# Fitting a nanobody to tRNA (Cmo5U34)-methyltransferase

A tryptophan in a loop stands out at this site on tRNA (Cmo5U34)-methyltransferase from Eubacteriales. It shares the surface with helices bearing tyrosines, aliphatic side chains and charged groups.

Target sequence: MKDNASSYNSSIYDENITSVLPYYTEFHAQVIDVVRVLAMEKEEPIRWLDTGCGTGTLALRALDVIPNVSFMLCDPSEGMLEVAKEKLSGKNVSFNVAASDQLSYENEFDIVTAIQSHHYYDIPTRELAVKKCYNALKEGGIFMTFENIRMSTEESDAMALNRWGQFLLEHGWSPEGVKNHQARRGVEMFPITIEQHLEMLKNAGFKSVNLLWTSYMQAGFWTVK

Starting nanobody: DVQLVESGGGVVQPGGSLRLSCVASGYPVSIFDVGWYRQAPGKEREKVAHIFIEGSTSYADSAKGRFTISRDESKNTVYLQMNSLRPEDTAAYYCRALGDDGSLDYWGQGTLVTVSS

Structure prediction before any mutation:
């Protein structure tokens, strides 16, 4: 009987996840790589807000390779944050119970991330959430987000879902699991297209809006305030 | 959706042992942080143990040294081995699976453990 939550090992995490979902870890890896390079240019700690943080895995992975970071982790679920506090015990991390659209930070963070947390919003709420993330950044700060996406037409979206479903089946998912996961669209998840993401980010005021990563039905974006 | 089905509860004398099972369906269990929680009559639900995606574990003070959480991916199952059981361990025990991104939060229906002489 061991209590070793504070002895996180990112290599073991990657091995467990990639044995089932080879590309799933890329969301964190891409974000962390961007911040790692930026941190090489700074003497002061990177101030990083992760909104919709869930159980805190991004922060745990980031602190394994970027030691000079001060995190603020936000999630609307107290239950998720209780788990995150366990995982990040002893680390330079603060917590706040809030959803992205409820944030009130102004010009405070070098980095803001929202990883798979905004695709649950309707459009007006997502626009507000993105704007709140924009406001939280210092000038020149970077917002990165990874979200489920949809394709531009119903026909291409159906083709892409079939492609994604086959990938999952080949990587350990049951047919019923794939069906149930994809059925969340239109009920729990409201993905928008890459083009809609880019336009929404531009409209929020970001000076630079870029695609960072895409795989199957997920995409990551990199923006500068 | 993930379906979580707990089993292995029952009536046991003080000092006895039980092994609870939580079988996940629909998703590989290895992509979740999984926990055991319990709720005694008239009390709030409380954490007992967690096993995280990377395999590390965390225990409530009341469980340390007596309970062990483990995962068997081949059976898509998470276990709670409970040894040296005491009357105060009497509760309904629930399995909880939390997705890595924090958006997935599933509970099982529970299994009853009664420790009585």
């Amino acid at each position: 009987m061991k209590d070793n939550a504070s002895s996180y090992n990112s290599s073991i995490y990657d091995e467990n996840i990639t044995s089932v979902l080879p590309y799933y870890t890329e969301f964190h890896a891409q974000v962390i790589d961007v911040v790692r390079v930026l941190a090489m240019e700074k003497e002061e700690p990177i101030r990083w807000l992760d909104t919709g943080c869930g159980t805190g895995t991004l922060a745990l992975r980031a602190l394994d390779v970027i030691p000079n970071v001060s995190f603020m982790l936000c999630d609307p679920s107290e239950g998720m944050l209780e788990v995150a506090k366990e995982k990040l015990s002893g680390k330079n991390v603060s917590f706040n119970v809030a959803a992205s659209d409820q944030l009130s930070y102004e010009n405070e963070f070098d980095i803001v991330t929202a990883i798979q947390s905004h695709h649950y919003y309707d459009i007006p709420t997502r626009e507000l959430a993105v704007k709140k993330c924009y406001n939280a950044l210092k000038e020149g700060g970077i917002f990165m987000t990874f979200e489920n996406i949809r394709m531009s037409t119903e026909e291409s979206d159906a083709m892409a879902l079939n492609r994604w479903g086959q990938f999952l089946l080949e990587h350990g998912w049951s047919p019923e699991g794939v069906k149930n996961h994809q059925a969340r669209r239109g009920v729990e998840m409201f993905p928008i297209t890459i083009e809609q993401h880019l336009e929404m980010l531009k409209n929020a005021g970001f000076k630079s809006v870029n695609l960072l990563w895409t795989s199957y039905m997920q995409a990551g974006f990199w923006t500068v305030k | 959706d993930v379906q979580l089905v707990e089993s292995g509860g029952g009536v046991v004398q003080p000092g006895g042992s039980l092994r609870l099972s939580c079988v996940a369906s629909g998703y590989p269990v290895s992509i979740f942080d999984v926990g055991w929680y319990r709720q005694a009559p008239g009390k709030e639900r409380e954490k007992v143990a967690h096993i995280f995606i990377e395999g590390s574990t965390s225990y409530a003070d009341s469980a340390k040294g007596r309970f062990t959480i483990s995962r068997d991916e081949s059976k898509n199952t998470v276990y709670l081995q409970m040894n040296s059981l005491r009357p105060e361990d009497t509760a309904a025990y629930y399995c909880r699976a939390l997705g890595d991104d924090g958006s997935l939060d599933y509970w099982g229906q529970g299994t009853l453990v009664t420790v009585s002489s």

All structures and binding effects here are computed, not measured. Each variant is compared with the baseline, the best design so far. Numbering is sequential along each chain rather than by an antibody scheme.

## I53->L and G102->P

Q: What happens with I53->L in CDR2 and G102->P in CDR3?

A: Predicted binding is essentially unchanged, so the baseline stays. I53 rests against target Y13 and I17, with a backbone hydrogen bond to N16, whereas L53 meets target L21 in a shifted pose. Position 102 remains marginal. Binder D101 gains a salt bridge to target R184 while binder Y27 loses target H181, so gains may offset losses.

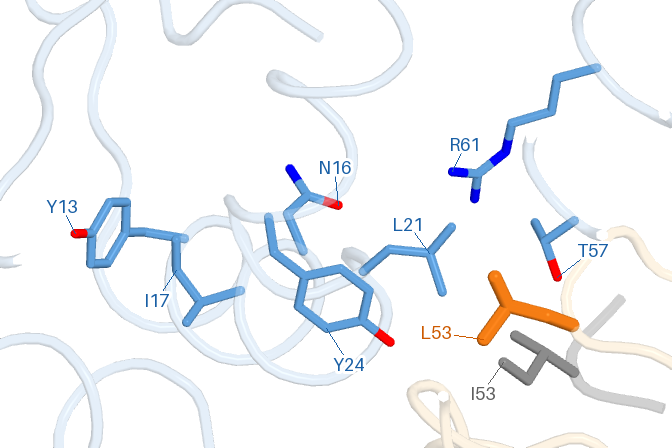
I53->L near target Y13, I17 and L21, with the old side chain gray, the new one orange and target residues blue. Throughout, dashed lines are the polar contacts of just the one model drawn; the description keeps to bonds found in a majority of the models.

## F52->I

Q: How does F52->I in CDR2 fare?

A: It is expected to reduce affinity and is dropped. F52 lies against target A5 and K87, and the variant cannot be placed reliably. A flat ring may cover lysine's long carbon chain better than isoleucine can.

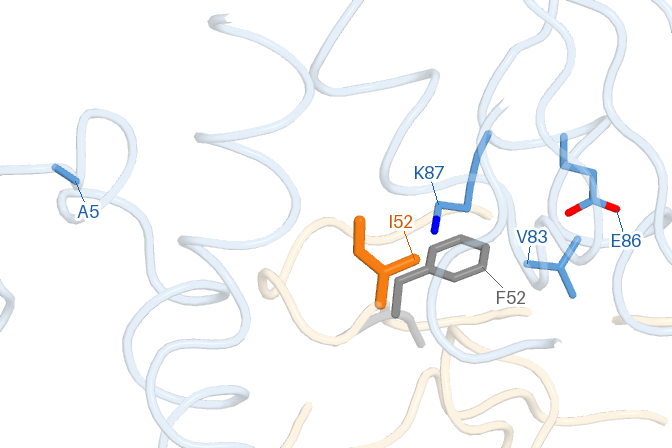
F52->I beside target A5, V83, E86 and K87.

## Y59->W

Q: What does a larger ring, Y59->W in CDR2, do?

A: Computed binding stays about level, and tyrosine is retained. Y59 touches target M1, while W59 finds no lasting partner. Binder I31 also loses target L21, and binder T57 loses a backbone hydrogen bond to target A5. These contacts appear dispensable.

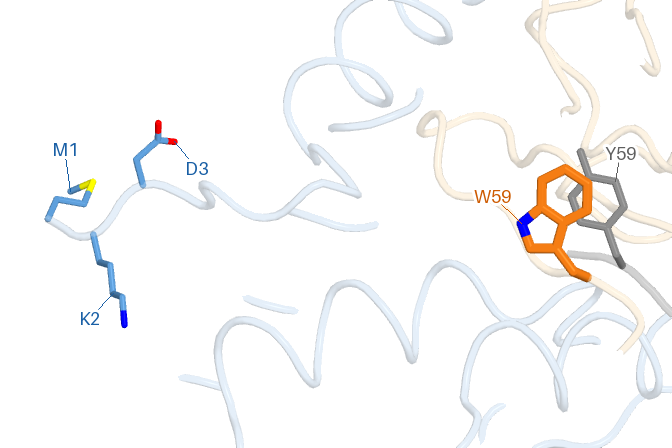
Y59->W beside target M1, K2 and D3.

## I31->H

Q: What follows from I31->H in CDR1?

A: Predicted affinity is about the same, so the baseline stands. I31 sits among hydrophobic target residues I17, V20, L21 and W173. Histidine keeps all but I17, and the pose shifts to bring binder E54 against target L60. Though more polar, the ring seems to cover the patch comparably.

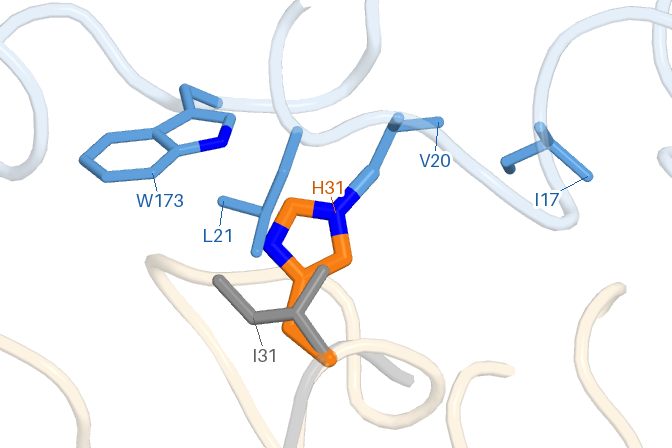
I31->H among target I17, V20, L21 and W173.

## E54->G and S58->I

Q: How do E54->G and S58->I act together in CDR2?

A: The variant is far less likely to bind, by the model, and is set aside. In the baseline, E54 lies against target Y8, I12 and Y13, and S58 hydrogen-bonds to target E86. Glycine removes the former side chain, isoleucine removes the latter's hydroxyl, and no dependable pose emerges. Either mutation could be responsible.

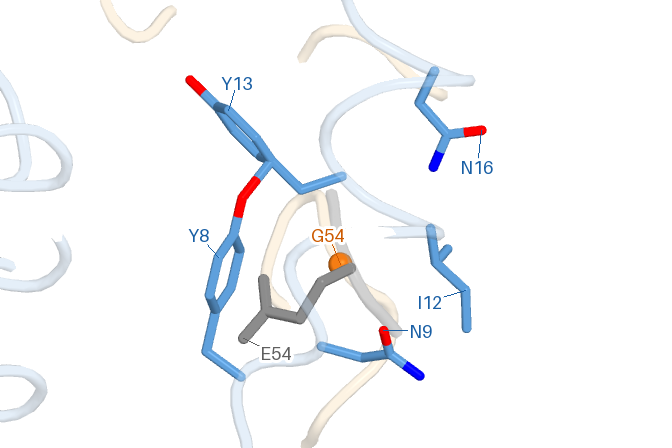
E54->G near target Y8, I12 and Y13.

## P28->T

Q: What is the effect of P28->T in CDR1?

A: It is computed to be roughly neutral and is not kept. Proline nestles against target V20 and W173, while threonine only grazes target S19. As the pose shifts, binder Y27 loses packing with target H181 and binder E54 gains target L60, perhaps in compensation.

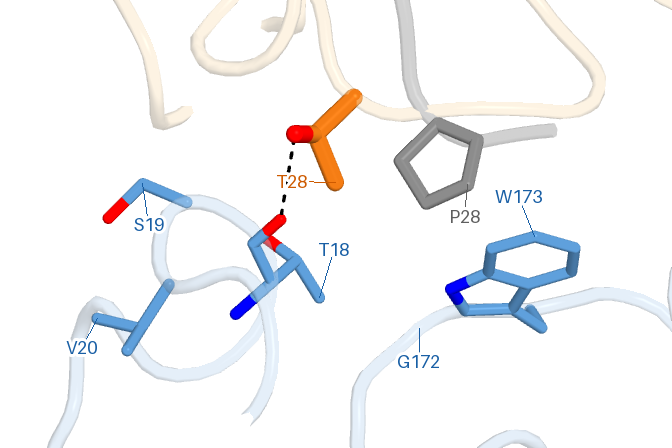
P28->T near target S19, V20 and W173.

## T57->L and D100->F

Q: What comes of T57->L in the binder's CDR2 with D100->F in CDR3?

A: Predicted binding hardly moves, and the baseline remains. Binder position 57 gives up backbone hydrogen bonds to target N4 and A5. D100 hydrogen-bonds to target Y13 and T57, whereas F100 leans on target L21 and Y24, with a backbone hydrogen bond to Y24. Binder S103 also gains a hydrogen bond to target R184. The new contacts plausibly balance the lost ones.

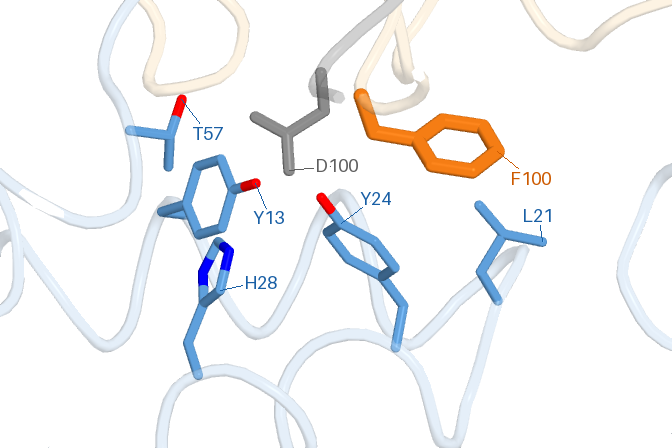
D100->F among target Y13, L21, Y24 and T57.

## P28->Q and G99->L

Q: How does the nanobody respond to P28->Q in CDR1 and G99->L in CDR3?

A: Predicted binding is improved, and this variant becomes the baseline. Position 28 moves from target V20 and W173 to N16. G99 only skims target T55, and L99 lightly brushes I17, T55 and M80.

In the shifted pose, binder Y27 trades target H181 for V20, binder E54 reaches target L60, and binder D100 forms a hydrogen bond with target T55, backbone to backbone. The benefit may lie in this reseating, and neither mutation can be credited alone.

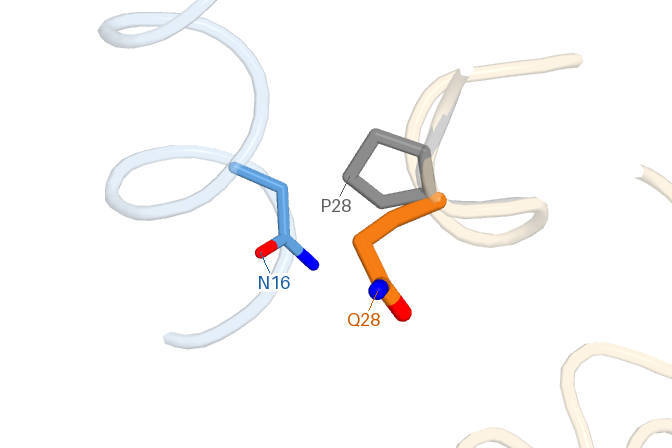
P28->Q beside target N16, with the old binder laid onto the new pose.

## I53->K and E54->L

Q: What do the neighboring CDR2 mutations I53->K and E54->L do?

A: Computed binding goes down sharply, so neither is kept. In the baseline, I53 contacts target Y13 and E54 contacts target L60, but the variant has no trustworthy pose. Lysine may bring charge onto a nonpolar surface, or the glutamate may be missed. The pair cannot separate these possibilities.

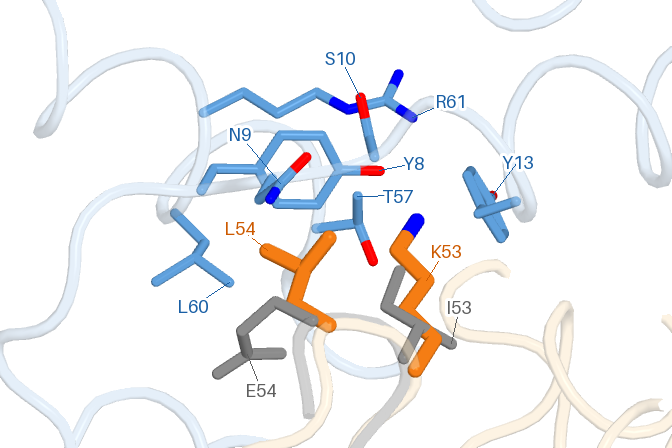
I53->K and E54->L near target Y8, Y13 and L60, with the variant laid onto the earlier design's pose.

## S30->R

Q: How does S30->R in CDR1 turn out?

A: It is expected to enhance affinity and joins the baseline. Serine hydrogen-bonds to target N16. Arginine lies along N16 and hydrogen-bonds to target S19, so its length probably lets it supply both packing and a polar tip. The pose shifts, bringing binder Q28 and I31 onto target V20 as binder Y27 leaves it, and binder I53 regains its backbone hydrogen bond to N16.

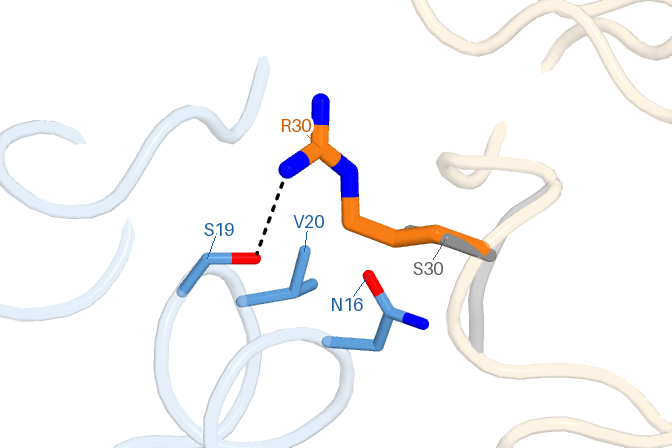
S30->R beside target N16, S19 and V20, with the old binder laid onto the new pose.

## L98->I

Q: What does swapping isomers, L98->I in CDR3, do?

A: Computed binding goes up, and I98 is carried forward. Leucine touches target M80 and V83, while isoleucine touches M80 and T55. Branching closer to the backbone may fit this surface more snugly with no change in size.

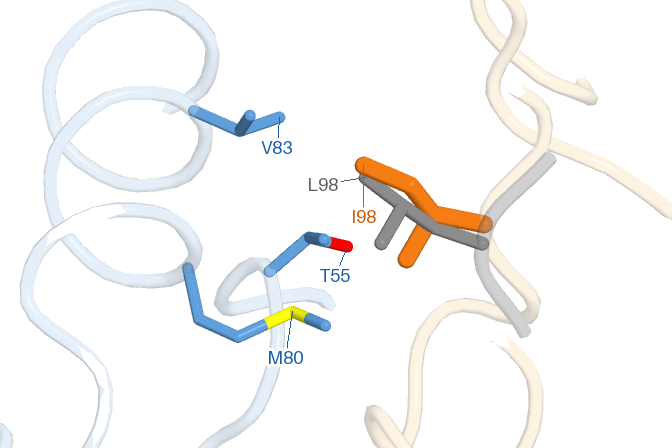
L98->I against target T55, M80 and V83.

## I98->S

Q: And what of I98->S at the same position?

A: This mutation is computed to be strongly unfavorable, so isoleucine stays. Serine keeps target M80 but loses T55. Elsewhere, binder Q28, I31 and L99 lose target V20, I17 and Y24 respectively, although some new hydrogen bonds form. Taken with leucine and isoleucine, serine suggests that this position needs hydrophobic bulk.

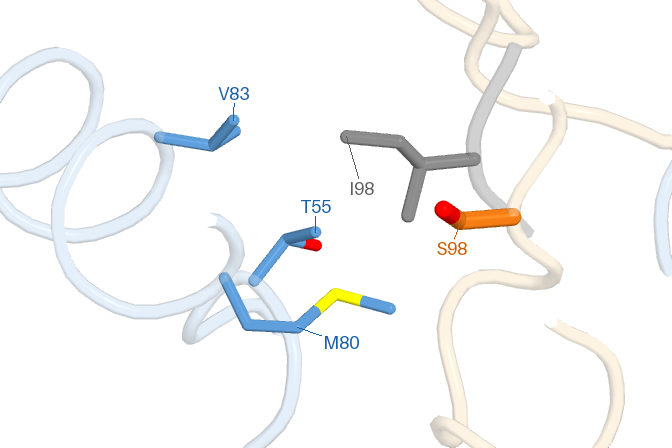
I98->S against target T55, M80 and V83.

## D105->L

Q: What results from D105->L in CDR3?

A: Predicted binding is greatly reduced, and the baseline keeps aspartate. Both side chains rest on target M80, so the local contact does not explain the drop. Farther away, binder D33 loses its hydrogen bond to target T55, and binder Q28 and I31 lose target V20 and I17. These losses may outweigh new contacts with target N16 and H181.

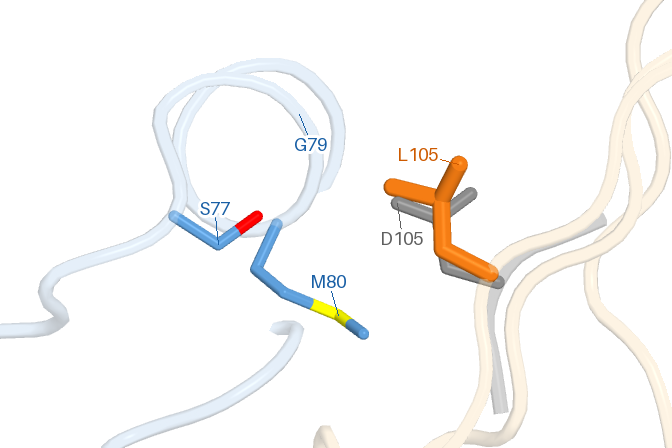
D105->L near target S77, G79 and M80.

## S56->R and S103->L

Q: How do S56->R in CDR2 and S103->L in CDR3 fare together?

A: Modelled affinity falls steeply, and the variant is discarded. Neither serine engages the target much. R56 just reaches target L60, and L103 settles against target R184. However, the pose shifts, parting binder I53 from target N16 and I17, and binder E54 from target Y8. One or both larger side chains may displace CDR2.

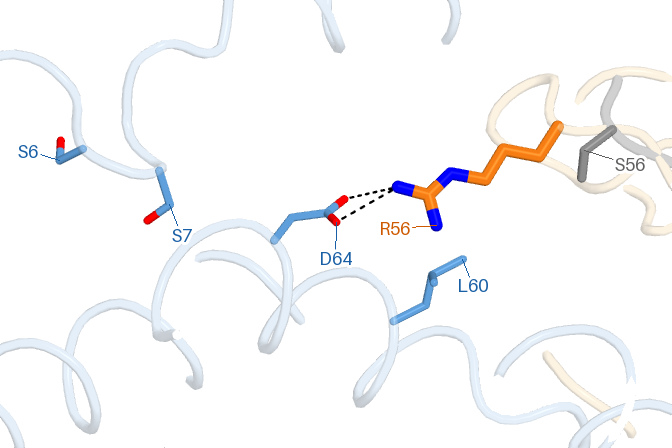
S56->R near target S6, S7, L60 and D64.

## The design with P28->Q, S30->R, L98->I and G99->L

The best design overall: DVQLVESGGGVVQPGGSLRLSCVASGYQVRIFDVGWYRQAPGKEREKVAHIFIEGSTSYADSAKGRFTISRDESKNTVYLQMNSLRPEDTAAYYCRAILDDGSLDYWGQGTLVTVSS

Its predicted binding is far better than the starting nanobody's, though the modelled interface carries only moderate confidence.

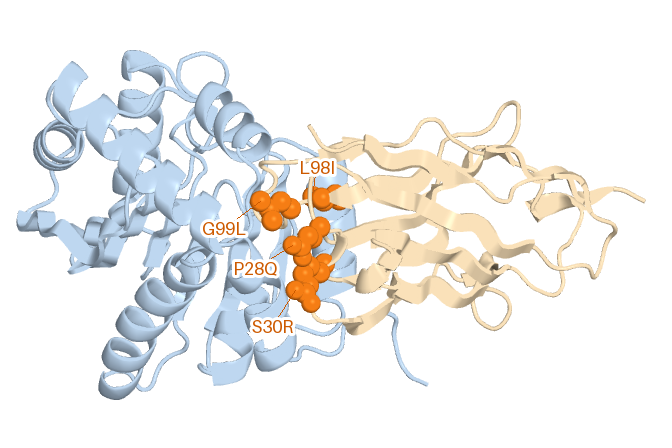
The whole final complex, with the target pale blue, the binder pale orange and the side chains that differ from the start as orange spheres.

## What this target wants from a binder

In CDR3, the predictions favor hydrophobic side chains next to aspartates. Isoleucine is the preferred residue of those tried at 98, against target T55 and M80, and L99 ends up against target L21 and Y24. Binder D100 and D101 supply hydrogen bonds across target Y13, Y24, T55, T57 and Q116, although a paired variant tolerates phenylalanine at 100.

In CDR1, they favor a long polar side chain at 30, where arginine finally both packs against and hydrogen-bonds to target N16. Binder Y27, Q28 and I31 cover target W173, V20 and I17, with some latitude at 28 and 31. The gain from Q28 and L99 is established only as a predicted effect of the pair.

Around target E86 and K87, the model prefers aromatic F52 to isoleucine. Binder D33, K47, H50 and S58 add salt bridges and hydrogen bonds there, though none is tested alone. Binder I53 and E54 cover target Y8, Y13 and I17.

The predictions argue against serine at 98, leucine at 105, both pairs that replace E54, and enlarging 56 and 103 together. They favor side chains that fit locally while leaving the other loops well seated.